# Remodelling a minibinder against a VbhA domain protein

Target sequence: MIETLSVREAREQLPSVLERFRNGDRRPVGVGSHRKTEAVMVPVEVFDELTAERARSLTQASASVRAEGLTVGADVEAIAERWARGEISTVQMRELVRRLYDAP

Starting binder sequence: ESELELLRKAFLRLLGELLDSENFENERDFLKEAKNKAKEAKTAEELREIFREVASGLDPDQRQKFADIVLVILVADASDQ

Modelled complex:
């Protein structure tokens, strides 16, 4: 279970949370209410690791497609890069690609 | 779950998406046959051969959409790990 702070507590404790991250603590800190975590704070290193993993997966998938003599469209490549950067979810990526083919 | 079964599941998902698409309407019988072959394949090499047969049977515009769908399935499956 993620420790979750209220918005007020997060404002007050932000310097302390950042200090814990600088000291190597990688545990997420939630923000929201005691009933619902709405966001999490993580060290930038954790975010970088997660997005680097997505970038590697995209590179491998692209290489596999290219090895079969196929070429991915520029619009789909752009959508996949947004996904790899963490800007959109996997569900959002699928929806954006589907809309490319459903346009009249 | 074996590598073969993972590849089979991914390929069957790909074929299902193609069969549901209006962009491949004229290829439905061809794609249904590929789906049946994929279900019976005994090696990853057989699945790859069926994959290449499907790709070579599509026109350039369809092949582009095929490649796009393959990419999305591959990255989505990786994220589900």
């Amino acid at each position: 279970m993620i420790e979750t702070l209220s918005v007020r507590e997060a404002r007050e404790q932000l310097p302390s949370v950042l200090e814990r991250f600088r000291n190597g603590d990688r545990r997420p800190v939630g923000v929201g209410s005691h009933r619902k975590t709405e966001a999490v704070m993580v060290p930038v290193e954790v975010f970088d690791e997660l997005t680097a993993e997505r970038a590697r997966s995209l590179t491998q998938a692209s290489a596999s497609v290219r090895a079969e003599g196929l070429t991915v469209g520029a619009d789909v490549e752009a959508i996949a890069e947004r996904w790899a950067r963490g800007e959109i979810s996997t569900v959002q990526m699928r929806e954006l690609v589907r809309r490319l083919y459903d346009a009249p | 779950e074996s590598e073969l079964e993972l590849l089979r599941k991914a390929f069957l998902r790909l074929l299902g998406e193609l069969l549901d698409s209006e962009n491949f309407e004229n290829e439905r019988d061809f794609l249904k046959e590929a789906k049946n072959k994929a279900k019976e394949a005994k090696t990853a090499e057989e699945l790859r051969e069926i994959f290449r047969e499907v790709a070579s049977g599509l026109d350039p515009d369809q092949r582009q959409k095929f490649a796009d769908i393959v990419l999305v399935i591959l990255v989505a499956d990786a994220s589900d790990q």

The target was an antitoxin VbhA domain-containing protein from Actinomycetes. Its site combined a largely hydrophobic helical surface (Leu58, Ala61, Val65, Trp83, Met93), a loop running from Leu70 to Gly73, and a flank bearing Arg94, Arg98 and Tyr101. The 81-residue binder laid its fourth helix across this site, with its third helix beside the loop and its first near the flank.

The structures and effects described here all came from computational prediction, and binding was never measured. Each variant made replacements in the template, meaning the best binder so far, and was compared with it.

## The central helix and the arginine flank

The first variant combined Asp68→Tyr, Ile69→Trp and Val75→Trp, and predicted affinity fell sharply. Binder Asp68 had hydrogen-bonded to the target's Tyr101 and Gly73 backbone, while binder Ile69 lay against that tyrosine and Val75 against target Leu58, Trp83 and Met93. The variant could not be placed reliably on the target. Three large rings probably overcrowded the interface, though none could be singled out.

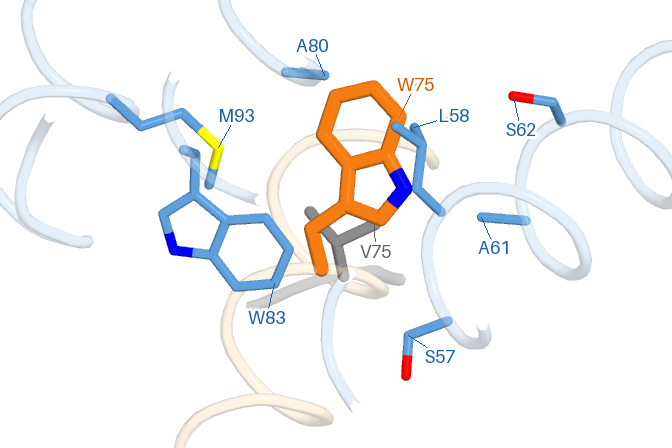
Val75→Trp near target Leu58, Trp83 and Met93, with the old side chain gray, the new one orange and target residues blue. Only one of the repeated predictions is pictured each time, with dashes for its possible hydrogen bonds; the text goes by what most predictions agree on, which may be fewer bonds.

Arg13→Asp, in the first helix, gave a predicted gain. The binder's arginine had sat close to target Arg94, positive beside positive, and the aspartate formed a salt bridge there instead. Reversing the charge apparently turned repulsion into attraction, and this variant became the template.

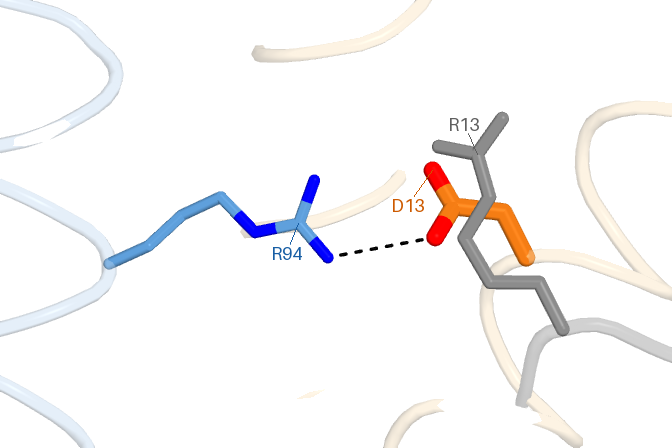
Arg13→Asp beside target Arg94.

Leu71→Phe, Leu74→Asp and Val75→Thr together brought a large predicted loss. The phenylalanine kept the leucine's contacts with target Leu58, Ala61, Ser62 and Val72 and extended to Val76 and Ala80. However, the aspartate put a charge against target Ala61, and the threonine lost touch with target Met93. The cost of stripping water from polar groups on a greasy surface may have outweighed the extra packing.

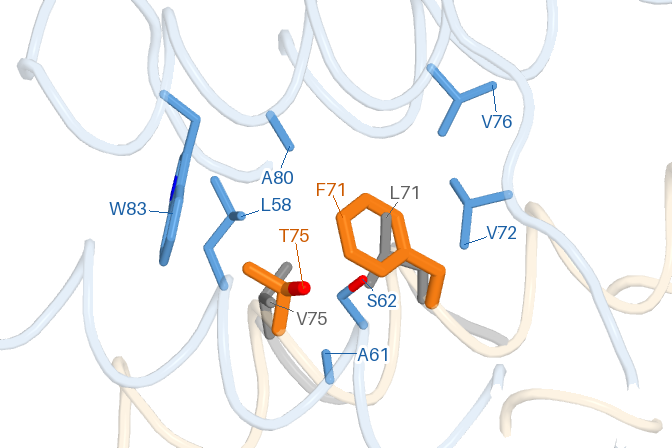
Leu71→Phe and Val75→Thr among target Leu58, Ala61, Val76, Ala80 and Trp83.

With Leu71→Tyr, Val75→Ala and Ala76→Gly, predicted affinity fell. The tyrosine reached beyond the leucine's partners to target Val76, Glu77 and Ala80, while the new alanine gave up target Met93 and met Ser57. Target Arg94 lost its salt bridges to binder Asp13 and Glu17, pairing with binder Asp77 instead. Glycine may have loosened the helix, but this variant did not separate the three effects.

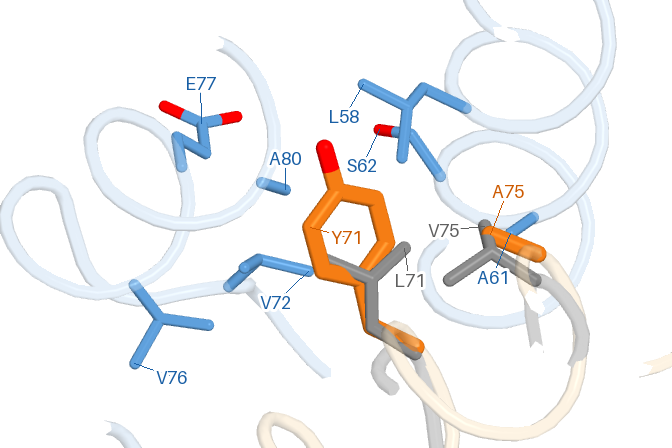
Leu71→Tyr and Val75→Ala with target Leu58, Val76, Glu77 and Ala80.

Val72→Gln alone caused a steep predicted loss. Like the binder's valine, the glutamine lay against target Arg94 and Val97, and it even added a hydrogen bond to the arginine. That bond perhaps failed to repay the cost of confining a longer, polar side chain.

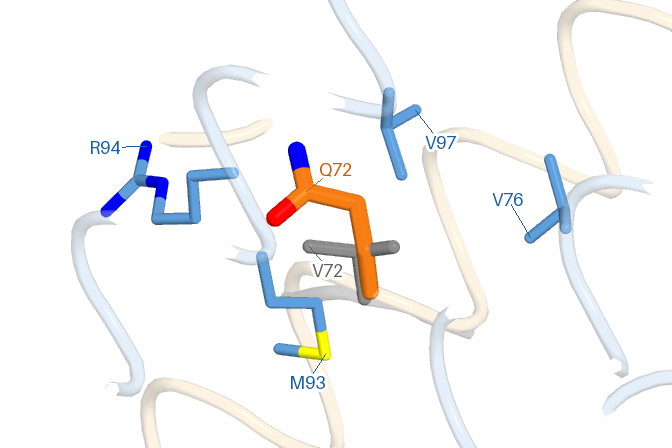
Binder Val72→Gln near target Val76, Met93, Arg94 and Val97.

## Around the target's Leu70 loop

Arg52→Leu, in the third helix, left predicted affinity essentially unchanged. A salt bridge with target Glu68 gave way to a glancing contact, suggesting that this ion pair contributed little on balance. The template kept its arginine.

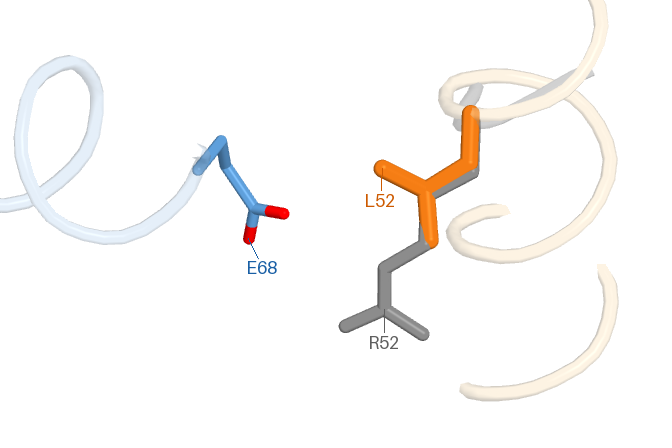
Arg52→Leu beside target Glu68.

A predicted loss followed Phe66→Val. The ring had rested on target Leu70, which the shorter valine hardly reached, and binder Gln64 lost its hydrogen bond to the backbone of target Thr71. New packing against target Val72 and Gly73 evidently did not compensate.

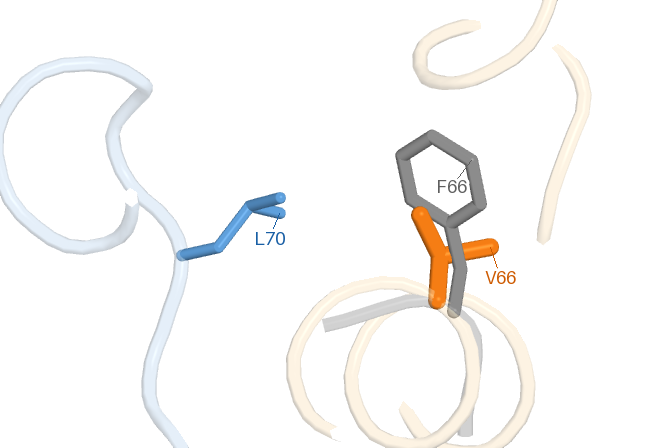
Phe66→Val next to target Leu70.

Predicted affinity dropped steeply with Asn23→Gly, Gln64→Met and Phe66→Tyr. The tyrosine still covered target Leu70, and the glycine, in a binder loop, gave up only a faint contact with target Tyr101. Methionine, lacking an amide, could not reproduce the glutamine's hydrogen bond to target Thr71. That was a plausible cause, although the other replacements may have contributed.

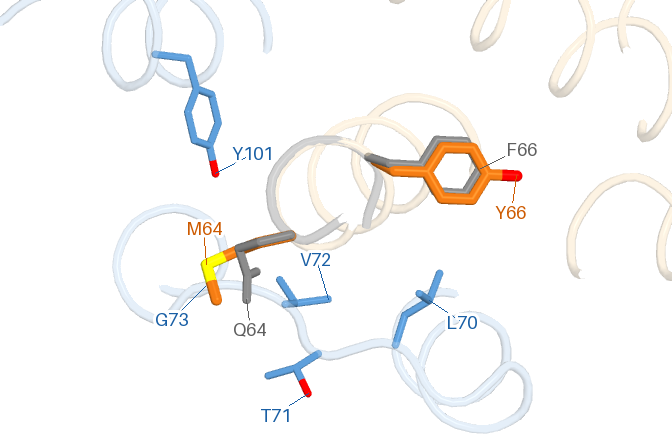
Gln64→Met and Phe66→Tyr with target Leu70, Thr71, Gly73 and Tyr101.

Val70→Ile produced a large predicted loss. Both side chains leaned on target Val65, so the contacts offered no explanation. There may simply have been no room for another carbon.

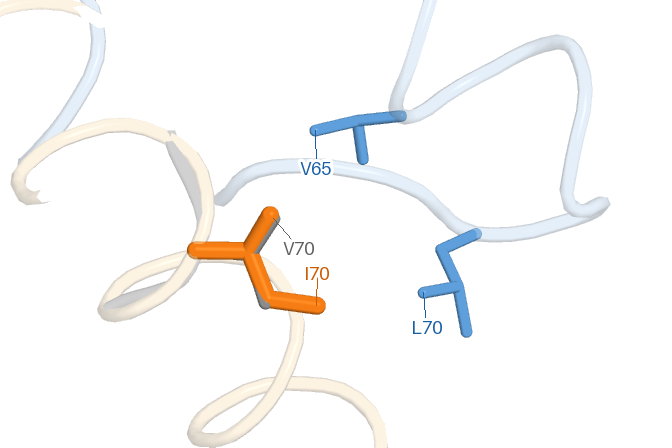
Binder Val70→Ile near target Val65 and Leu70.

The combination of Asp13→Val, Phe66→Met and Leu74→Asn lowered predicted affinity. Target Arg94 lost its bridges to binder positions 13 and 17, the methionine made no lasting contact with target Leu70, and the asparagine only grazed target Ala61. The hydrogen bond to target Thr71 also disappeared. With several regions weakened at once, no single replacement could be blamed.

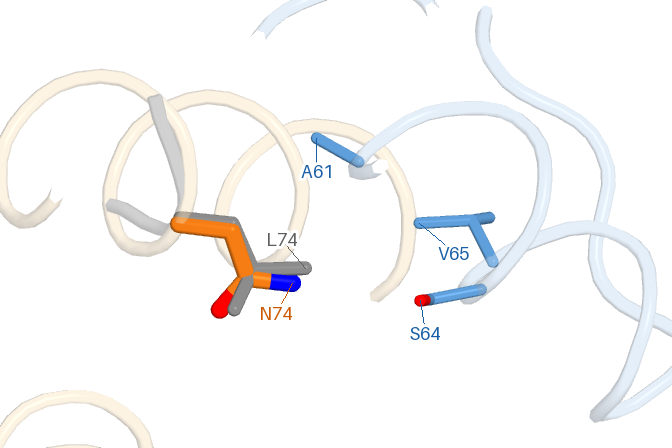
Leu74→Asn with target Ala61, Ser64 and Val65.

Ala67→Tyr resulted in a heavy predicted loss. The alanine had been tucked against target Leu70, and with tyrosine no dependable arrangement of the complex emerged. The binder's helix probably approached the loop too closely here to admit a ring.

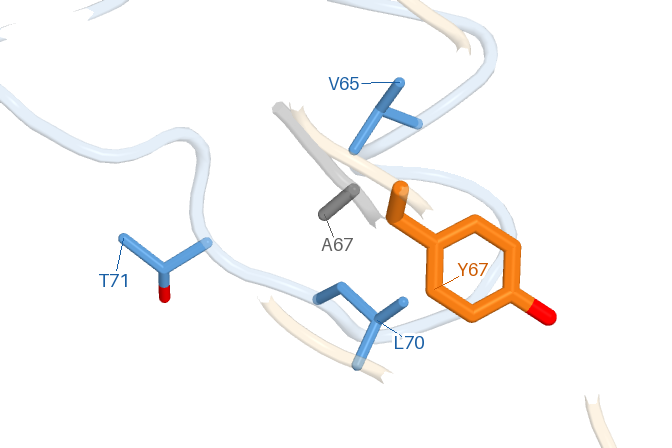
Ala67→Tyr near target Val65, Leu70 and Thr71.

## The helical surface and its margins

For Glu17→Asp, Lys65→Gly and Ala78→Leu, predicted affinity fell a long way. The aspartate preserved the salt bridges to target Arg94 and Arg98, and the leucine settled against target Ser57, which alanine had only brushed. The glycine, however, lost most of the lysine's contact with target Tyr101 and may have destabilized the helix. Binder Asp13, Arg63 and Gln64 also lost their respective interactions with target Arg94, Leu70 and Thr71.

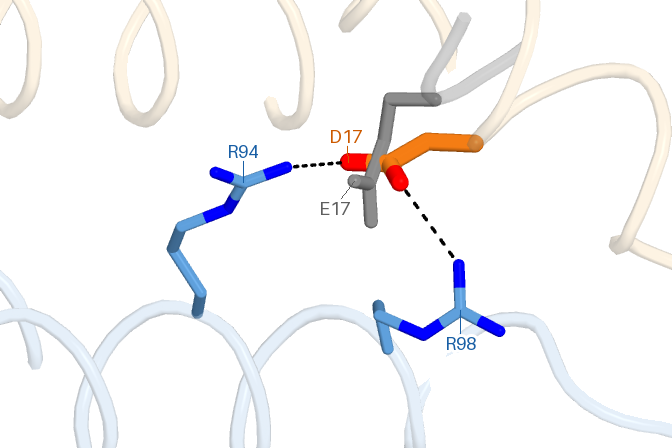
Glu17→Asp beside target Arg94 and Arg98.

For Leu71→Tyr, Val75→Ala and Ala78→Leu, predicted affinity rose. The tyrosine again extended to target Val76, Glu77 and Ala80, the alanine retained target Leu58 and Trp83, and the leucine met target Ser57 and Gln60. The backbone of binder Ser79 also gained a hydrogen bond to target Ser57.

A small residue one turn from the tyrosine may have made room for its ring. The earlier variant with this pair had carried Gly76 and lacked Leu78, so the pair's value seemed to depend on its neighbours. All three replacements joined Asp13 in the template.

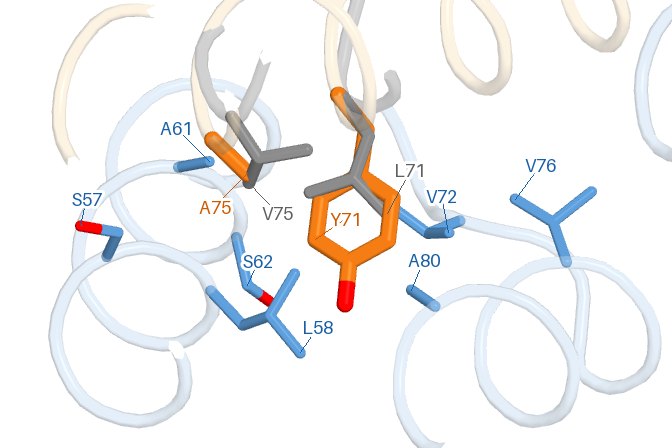
Leu71→Tyr and Val75→Ala among target Ser57, Leu58, Ala61, Val76 and Ala80.

Arg63→Gln led to a large predicted loss. Glutamine touched target Leu70 as arginine had, but binder Phe51 came away from that leucine and binder Leu78 from target Ser57. A shift in the binder's seating was possible, though the local contacts did not account for so large an effect.

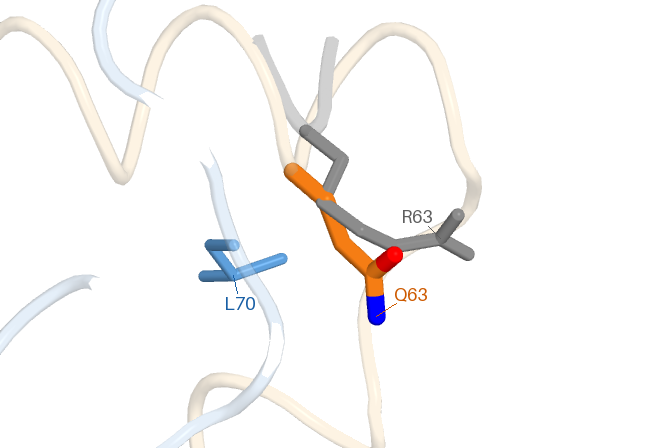
Arg63→Gln next to target Leu70.

Ala76→Gly on its own sent predicted affinity sharply down. Both residues merely skimmed target Trp83 and Thr90, yet target Arg94 lost its bridge to binder Asp13 and its packing with binder Ile73. Alanine favors a helix far more than glycine does, so its role was probably structural. This also made the glycine a likelier cause of the earlier loss with Tyr71 and Ala75.

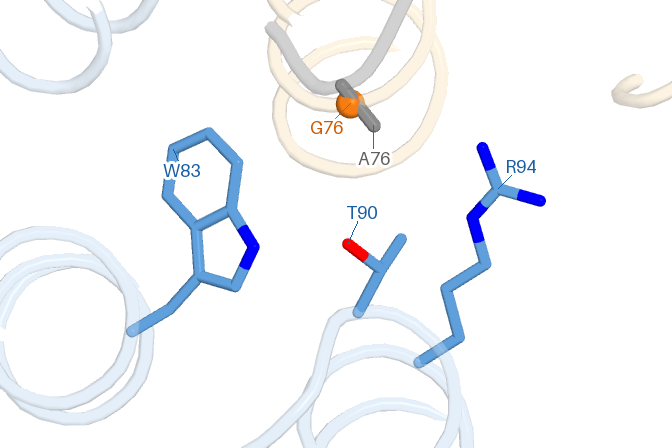
Ala76→Gly near target Trp83, Thr90 and Arg94.

Combining Glu45→Asp and Asp59→Thr with Ala76→Gly gave a predicted loss. Binder positions 45 and 59 had no persistent contact with the target before or after, and the bridge from binder Asp13 to target Arg94 again broke. The contacts did not make clear why the loss was milder than with glycine alone.

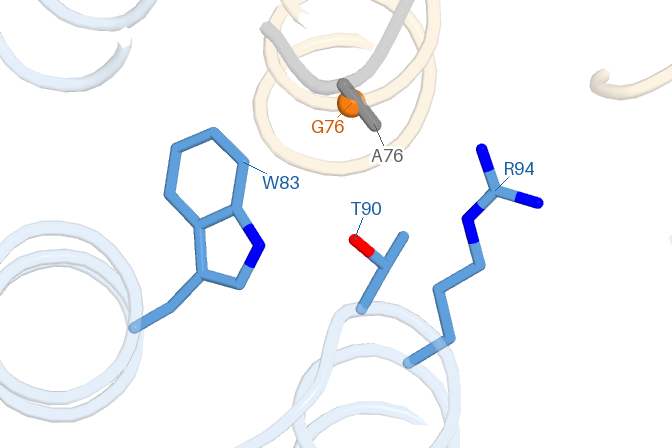
Ala76→Gly in the combined variant, with target Trp83, Thr90 and Arg94.

Glu17→Val carried a large predicted loss. The glutamate had bridged target Arg94 and Arg98, whereas valine engaged neither, and binder Asp13 lost its bridge too. The two acids, one helical turn apart, appeared to hold the arginine flank together.

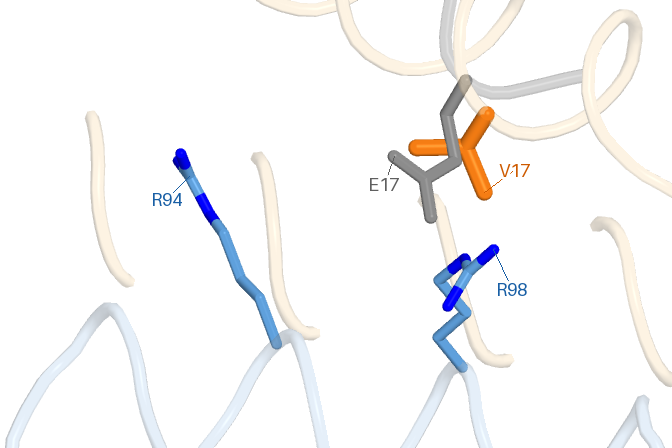
Glu17→Val beside target Arg94 and Arg98.

## The interface as a whole

The best design carried Arg13→Asp, Leu71→Tyr, Val75→Ala and Ala78→Leu. It showed a large predicted gain over the starting binder, and its interface was modelled with confidence.

Final binder sequence: ESELELLRKAFLDLLGELLDSENFENERDFLKEAKNKAKEAKTAEELREIFREVASGLDPDQRQKFADIVYVILAADLSDQ

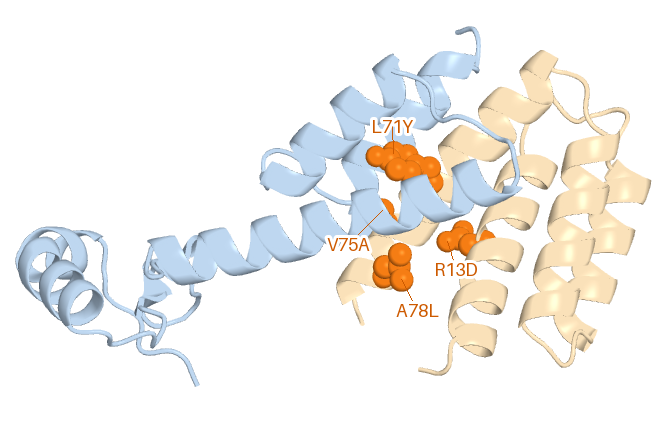
The final complex, with the target pale blue, the binder pale orange and side chains that differ from the start as orange spheres.

The predictions favored acidic side chains at binder positions 13 and 17, facing target Arg94 and Arg98. On the target's hydrophobic helices they favored, as a set, a large aromatic at binder position 71, a small residue at 75 and leucine at 78, with positions 72 and 74 left nonpolar. Around the target's loop, the preferred binder kept Phe51, Arg63, Phe66 and a small Ala67 against target Leu70, while its Gln64 and Asp68 hydrogen-bonded to the loop's backbone.

The predictions disfavored glycine within the binder's fourth helix, extra bulk at its positions 67 and 70, and polar replacements along its hydrophobic face. An added contact or hydrogen bond was not enough in itself: predicted affinity rose only in variants that also preserved the hold on the loop and paired the arginine flank with negative charge.